Mutating a minibinder against a bacterial HIT domain-containing protein

Target sequence: MSVEIFNGTMQKFGAPDTVICQFQYWSVLLRPAQLTLGALVLVAHEPVQSFSALSSTSFAELQIVTGKIDTALKKAFQYDKLNYLMLMMVDPDVHFHVIPRYAQAREFAGKTFLDAGWPGVPDFSRINETDKEMNQQIIEHLISCWECS

Starting binder sequence: SMFYELILETLERFYDEETAKKIVEKVRKAIEKGLPKVTFQAPKSKYGRYLNRSIIARSDDGIIVRMIFKPDGTVEIIIRKQ

Backbone model:
């Protein structure tokens, strides 16, 4: 038997279909708009509206979750840098955009992926166009690189 | 049963014990009566606002309970059996 929880932010980012992994206090989703290859959304489960309002247990788990993200993305796509961005404007739940950064183009599943903002900040206006099938291939590859706890 | 206890423990993260028990009882009665859908109003969560999330519980014998908590306080419980 199981229970799954999807807040409004997770639903906006395509849960359950985009889910990579769910923890007790955090969920990891593939970002549907692939700003860069492997871009994710990391969403807190606690229904608080500010980062500092999360419980100590949420912060403790965040260390574990971000470690697993870093390792899985490095194995999957060999990013050059990794950016965690908290830009909470429209979506009220605490979340990060997790953006792998690439100095050079990457090939995946027959498509070339660019990091249009490199070496500057991530450029949310210039995304890599992907469909659900491409996103599912990215999800499956990333899950295959994920180390279970 | 352990299924209802799991739902209760999950709901207690967001509601006081009395409210969580009332919601679980609505799920139990809907399952016992074979109702595919029940709708009701819930109070604000422990955080002072309506919960606004989906909670999906799956039993070992194939019952799926979808609890949709809306921003206006409406809750929809949808029950399916595989």

The site centres on the target's N-terminal strand, S2 to F6, and its loop from H45 to V48. The binder's second strand pairs with that strand, while its first helix lies over target M1, V3 and I5. All structures and binding outcomes here are computed, and none is measured. Each candidate is compared with the parent sequence, the best design up to that point.

1. What does Y47→F do in a binder loop? Prediction: the mutation is neutral, and the parent stays. Tyrosine rests against target P47 and V48, whereas phenylalanine keeps only P47. The hydroxyl seems to matter little in this setting.

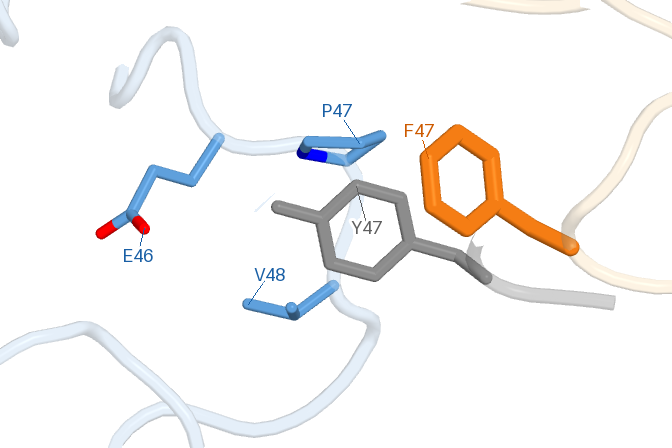
Binder Y47→F beside target E46, P47 and V48, with the old side chain gray, the new one orange and target residues blue. In every panel, a dashed line is a polar contact in that particular model; the text counts only contacts that most of the models share.

2. How does A57→L fare in the binder's second strand? Prediction: affinity is about unchanged, so alanine remains. Alanine only grazes target S2 and V3, and leucine settles against V3. However, binder L6 loses target S2, binder T10 loses V3, and binder R49 loses its hydrogen bond to the target P47 backbone. Gain and losses may cancel.

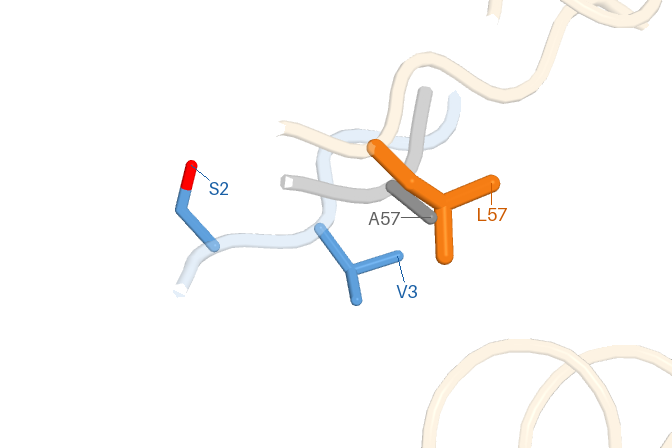
Binder A57→L with target S2 and V3.

3. What follows from I56→A, in the same strand? Prediction: affinity falls sharply, and the candidate is dropped. Isoleucine makes a backbone hydrogen bond with target E4 and lies against F6. With alanine, the binder cannot be placed reliably. Its backbone could still pair, which suggests that the nonpolar side chain helps hold the strands together.

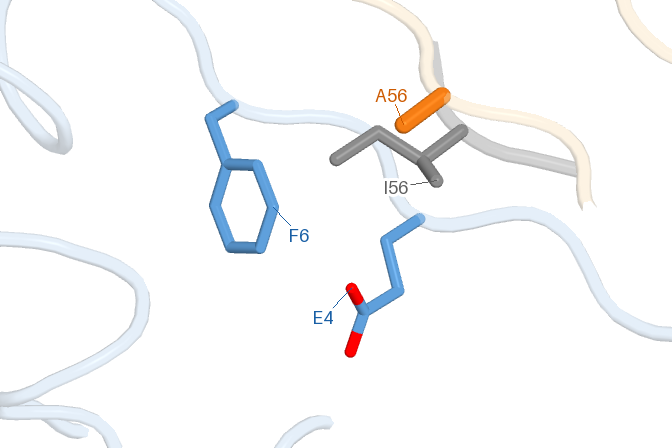
Binder I56→A with target E4 and F6.

4. And R58→A, further along the strand? Prediction: the effect is negative, and arginine stays. It pairs with the target S2 backbone and forms a salt bridge to E4. Alanine cannot make that bridge, but the modelled complex is too uncertain to show what is actually lost.

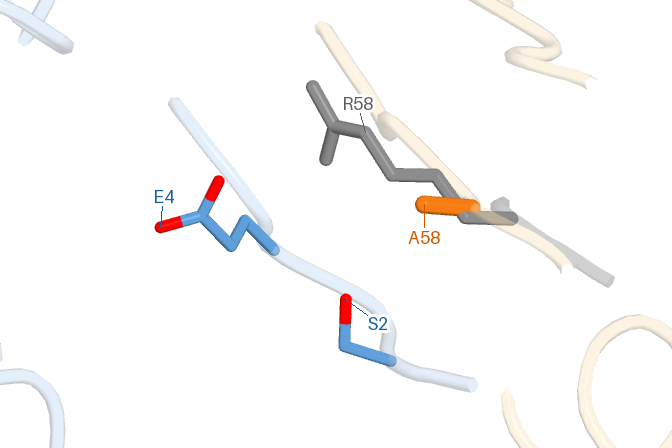
Binder R58→A with target S2 and E4.

5. What happens with L6→W in the binder's first helix? Prediction: the candidate is inferior by the score and is set aside. Leucine covers target M1, S2 and V3, while tryptophan yields no dependable binding geometry. Its large, rigid ring may not fit between the helix and the target strand.

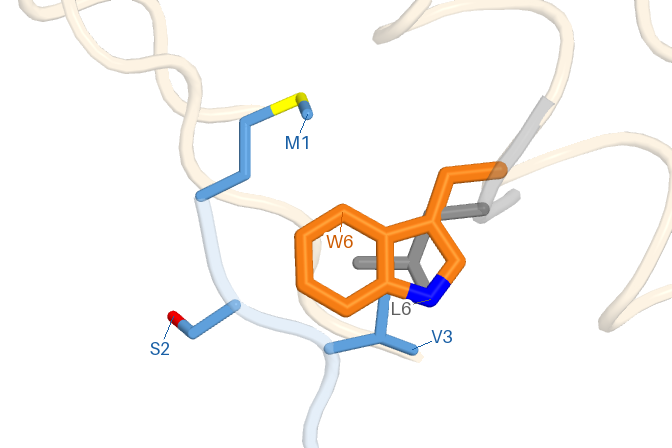
Binder L6→W with target M1, S2 and V3.

6. Where does R53→I, in the binder's second strand, lead? Prediction: affinity rises, and this becomes the parent sequence. Arginine touches target I5 and N7 and hydrogen-bonds to the H45 backbone. Isoleucine keeps only N7, and binder I55 also loses its packing on target I5. The contacts therefore do not explain the gain, though a β-branched residue may steady the strand.

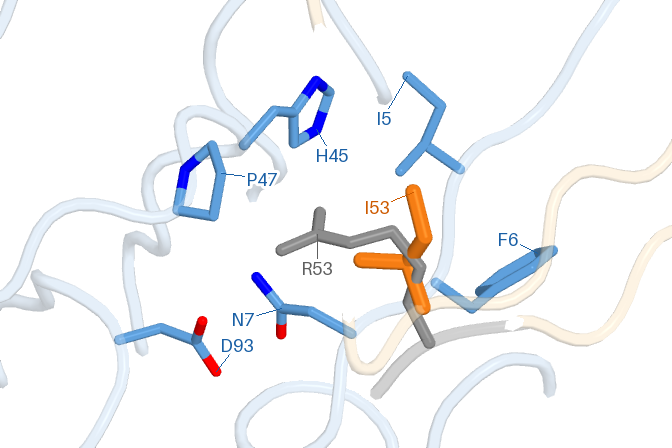
Binder R53→I with target I5, F6, N7, H45 and P47.

7. What comes of R49→V in the binder's loop? Prediction: the mutation is beneficial and is carried forward alongside I53. In this parent, arginine lies against target Q49 and no longer has its starting hydrogen bond. Valine meets target P47 instead. A compact hydrocarbon side chain plausibly suits the proline ring better than a long, charged one.

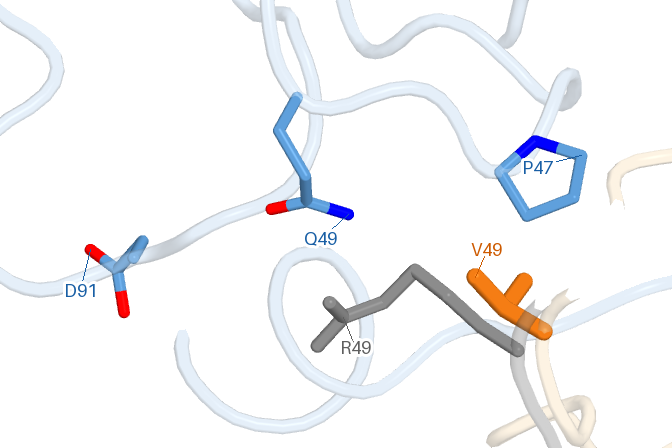
Binder R49→V with target P47, Q49 and D91.

8. How does the binder's strand respond to I56→F? Prediction: affinity falls, so isoleucine is retained. Both residues make the backbone hydrogen bond to target E4 and touch F6, leaving no obvious cause among the contacts. Taken with the alanine result, this suggests that shape matters as well as nonpolar bulk.

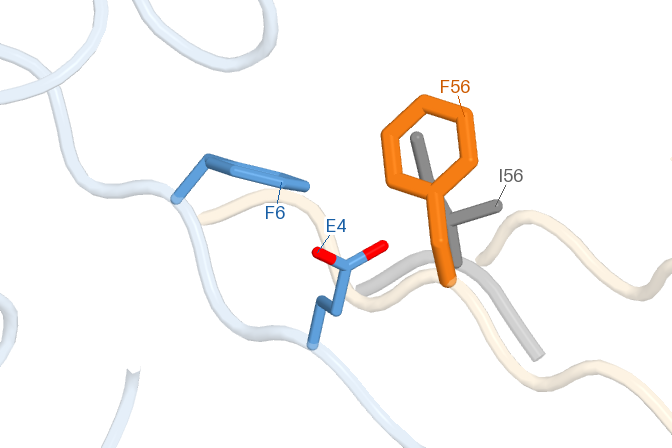
Binder I56→F with target E4 and F6.

9. What about A57→Q, next door? Prediction: the mutation is strongly deleterious and is discarded. Glutamine reaches target V3, and binder L6 loses target S2. Leucine causes both changes without a net penalty, so size alone is an unlikely explanation. More probably, the polar amide is poorly accommodated against valine.

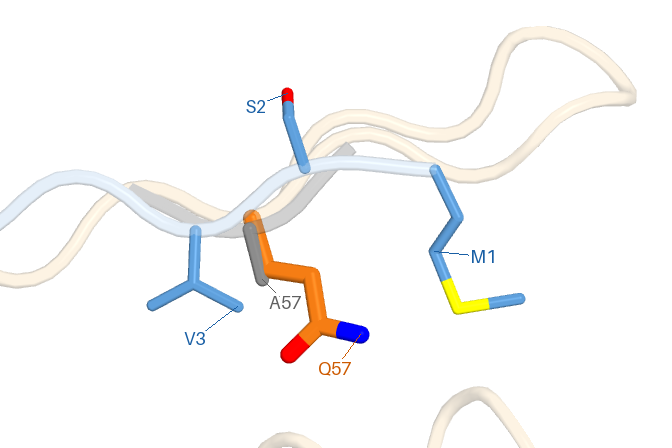
Binder A57→Q with target M1, S2 and V3.

10. What is the effect of M2→L at the start of the binder's first helix? Prediction: there is no appreciable change, and the parent stands. Either residue rests on target M1, a nonpolar contact that apparently does not require methionine's sulfur or flexibility.

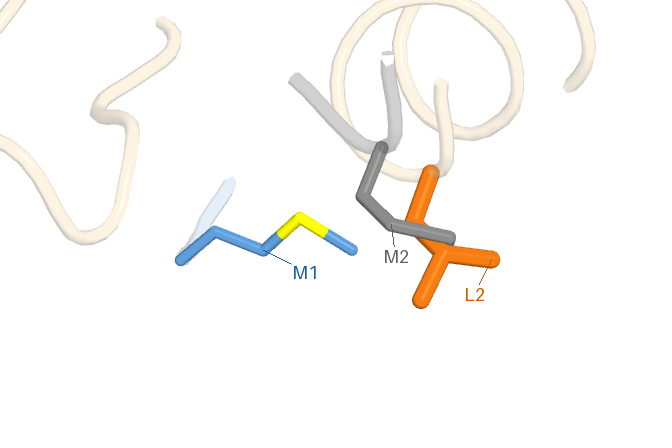
Binder M2→L with target M1.

11. How does I56→T compare in the binder's strand? Prediction: the effect is negative, and isoleucine stays. Threonine preserves the backbone bond to target E4 but loses contact with F6. It is β-branched like isoleucine, yet smaller and more polar, so branching alone seems insufficient. The three substitutions here point to a medium-sized aliphatic side chain against the aromatic ring.

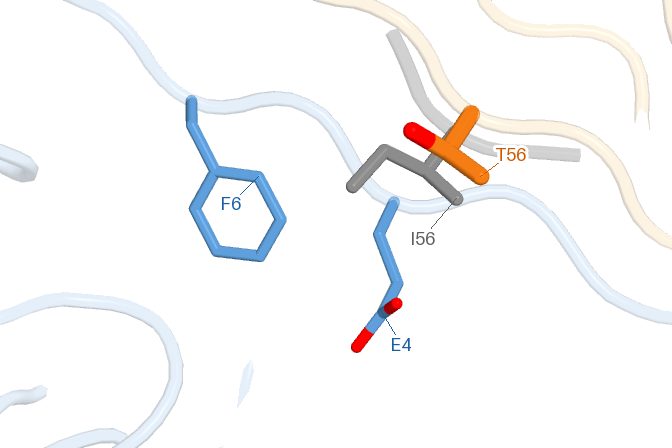
Binder I56→T with target E4 and F6.

12. What does L51→F bring to the binder's loop? Prediction: the candidate is inferior by the score, and leucine is kept. Both residues sit against target P47. Elsewhere, binder R13 gains target Y25 and binder F14 gains H45, while binder T10 loses target I5. The larger ring may shift the helix unfavorably, although these contacts do not establish the cause.

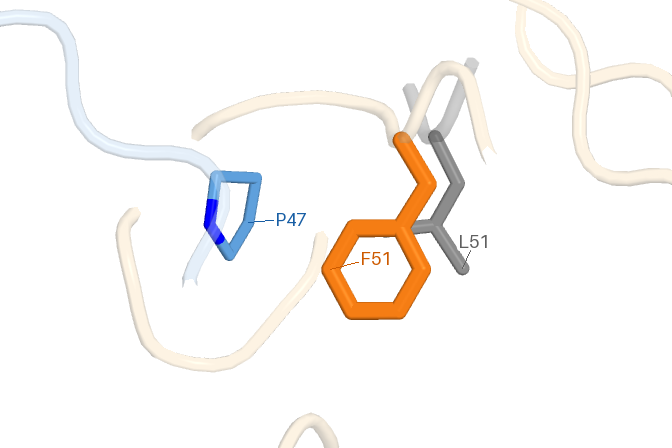
Binder L51→F with target P47.

13. What happens with S59→A in the binder's second strand? Prediction: the mutation is neutral and is not adopted. Serine and alanine each merely brush target M1, so the hydroxyl probably contributes little at this edge of the interface.

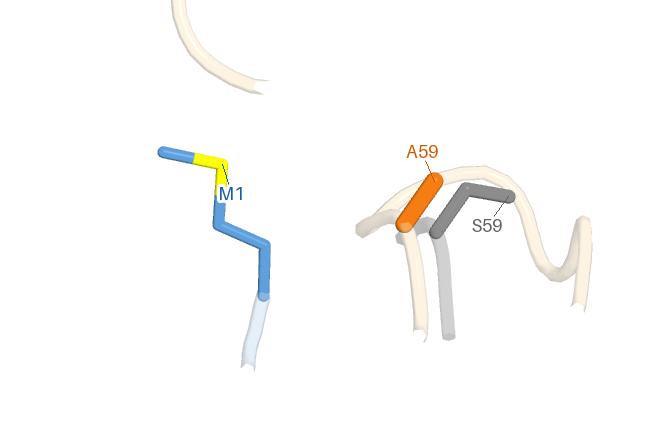
Binder S59→A with target M1.

14. What does R13→K do in the binder's first helix? Prediction: affinity holds about level, and arginine remains. Both residues lie against target Q24 and hydrogen-bond to its backbone. Lysine adds a hydrogen bond to the Q24 side chain, without evident benefit. Either long, positive hydrogen-bond donor appears to serve.

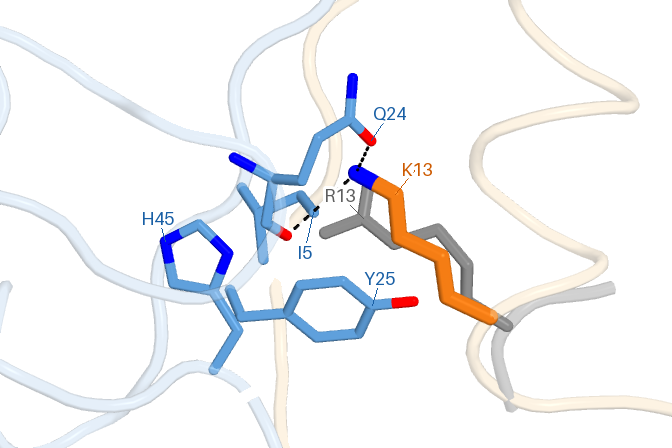
Binder R13→K with target I5, Q24, Y25 and H45.

15. And the same exchange in the binder's strand, R58→K? Prediction: the effect is negligible, leaving the parent unchanged. Both residues keep the backbone bond to target S2, and neither forms the starting design's salt bridge with E4. That bridge thus looks dispensable here. Since alanine is deleterious in the starting design, length or positive charge may still matter.

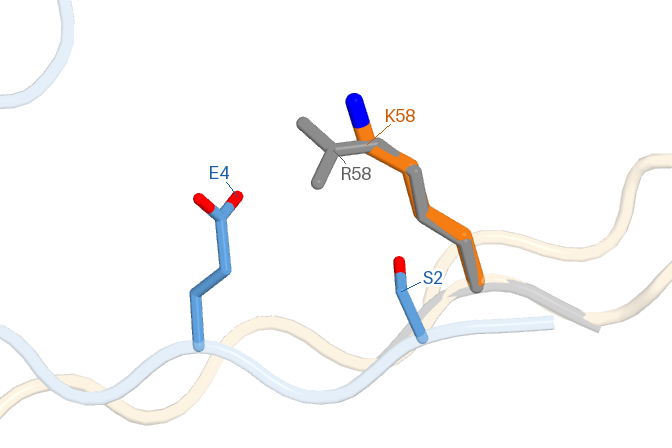
Binder R58→K with target S2 and E4.

16. How does S59→E fare at the neighboring binder position? Prediction: the candidate is level with the parent by the score, and serine stays. Glutamate, like serine, hardly reaches target M1. Tolerance of both alanine and a charged residue suggests that this side chain has little part in binding.

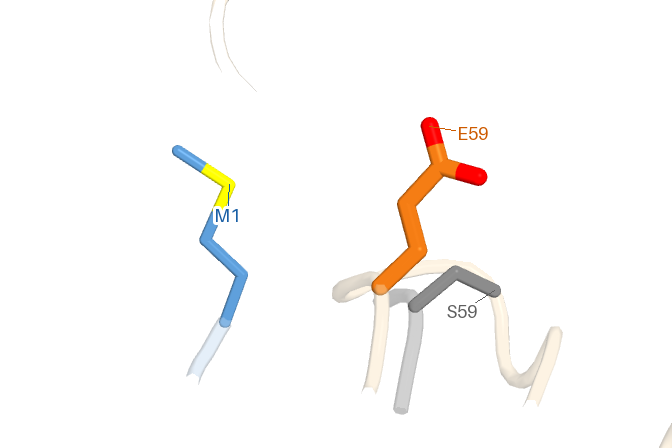
Binder S59→E with target M1.

17. What follows from A57→E in the same strand? Prediction: affinity falls, and the mutation is rejected. Glutamate contacts target V3, while binder L6 loses target S2 and binder T10 loses V3 and I5. As with glutamine, a polar group probably suits this nonpolar spot badly. The contacts do not explain why glutamine's penalty is larger.

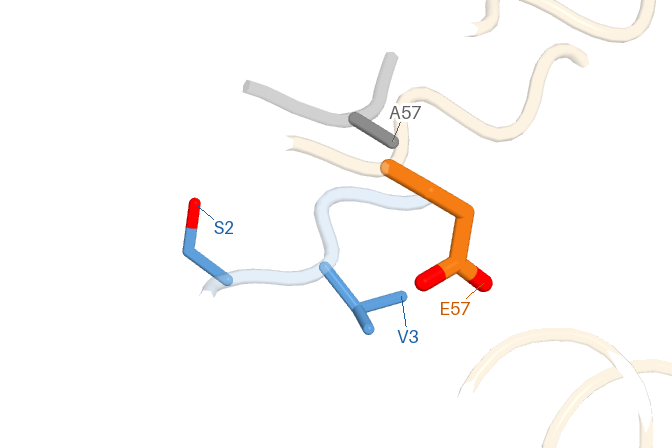
Binder A57→E with target S2 and V3.

18. What comes of I55→W, also in the binder's second strand? Prediction: the mutation is deleterious, so isoleucine stays. In the parent it only skims target V3, E4 and I5, whereas tryptophan presses on I5. The closer contact does not account for the loss; the bulky ring may strain the surrounding packing.

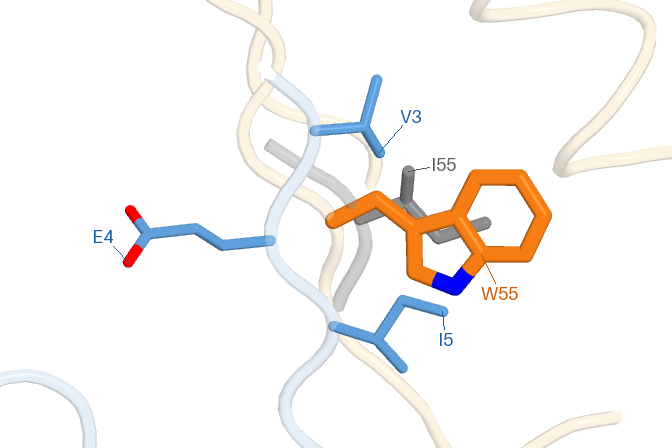
Binder I55→W with target V3, E4 and I5.

19. What does Y47→F do in the binder's loop with V49 and I53 present? Prediction: affinity rises greatly, and the candidate becomes the parent sequence. Tyrosine here hydrogen-bonds to target E46 and lies against E46, P47 and V48. Phenylalanine gives up the bond but keeps that packing. Binder R13 gains target Y25 and binder F14 gains H45, though both contacts also arise with the deleterious L51→F and cannot alone explain the gain. Losing the hydroxyl may let the ring settle better in the altered loop. The same mutation is neutral in the starting design, so its value evidently depends on the surrounding sequence.

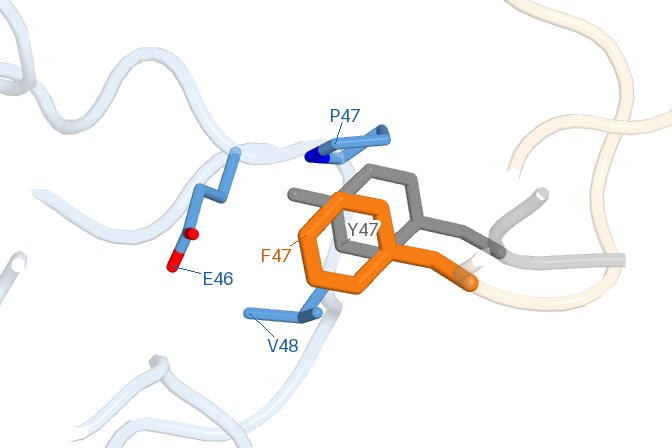
Binder Y47→F with target E46, P47 and V48.

The best design overall carries Y47→F/R49→V/R53→I. It is predicted to bind far better than the starting design, and its interface is modelled with confidence.

Final binder sequence: SMFYELILETLERFYDEETAKKIVEKVRKAIEKGLPKVTFQAPKSKFGVYLNISIIARSDDGIIVRMIFKPDGTVEIIIRKQ

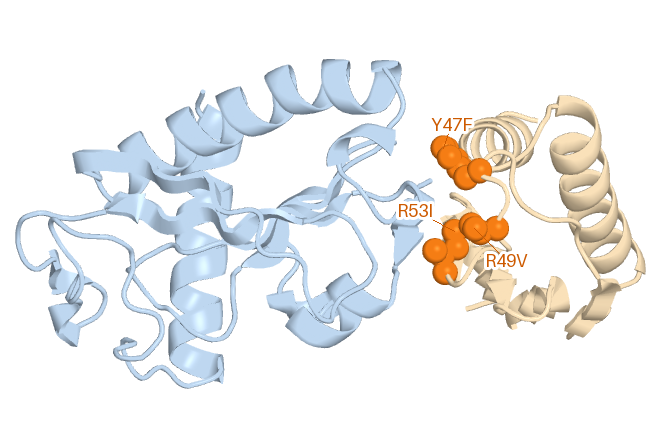
The whole final complex, with the target pale blue, the binder pale orange and side chains that differ from the start as orange spheres.

What does this target want from a binder? The predictions favor a paired strand, with binder S54, I56 and R58 making backbone hydrogen bonds to target F6, E4 and S2, and binder D60 bonding to the target M1 backbone. Along that strand, they prefer isoleucine at 56 against target F6, isoleucine over arginine at 53, a nonpolar residue at 57, and arginine or lysine at 58. Position 59 accepts each residue tried.

Around target P47, the predictions favor a nonpolar binder loop of F47, V49 and L51, joined by F14 from the helix, with the benefit of F47 appearing once V49 and I53 are in place. The rest of the helix contact suits leucine at binder position 6, methionine or leucine at 2, and arginine or lysine at 13, facing target Q24.

The predictions disfavor tryptophan at binder positions 6 and 55, phenylalanine at 51 and 56, alanine or threonine at 56, alanine at 58, and glutamine or glutamate at 57. Across this site, well-fitted nonpolar side chains are expected to help more than extra bulk or additional side-chain hydrogen bonds.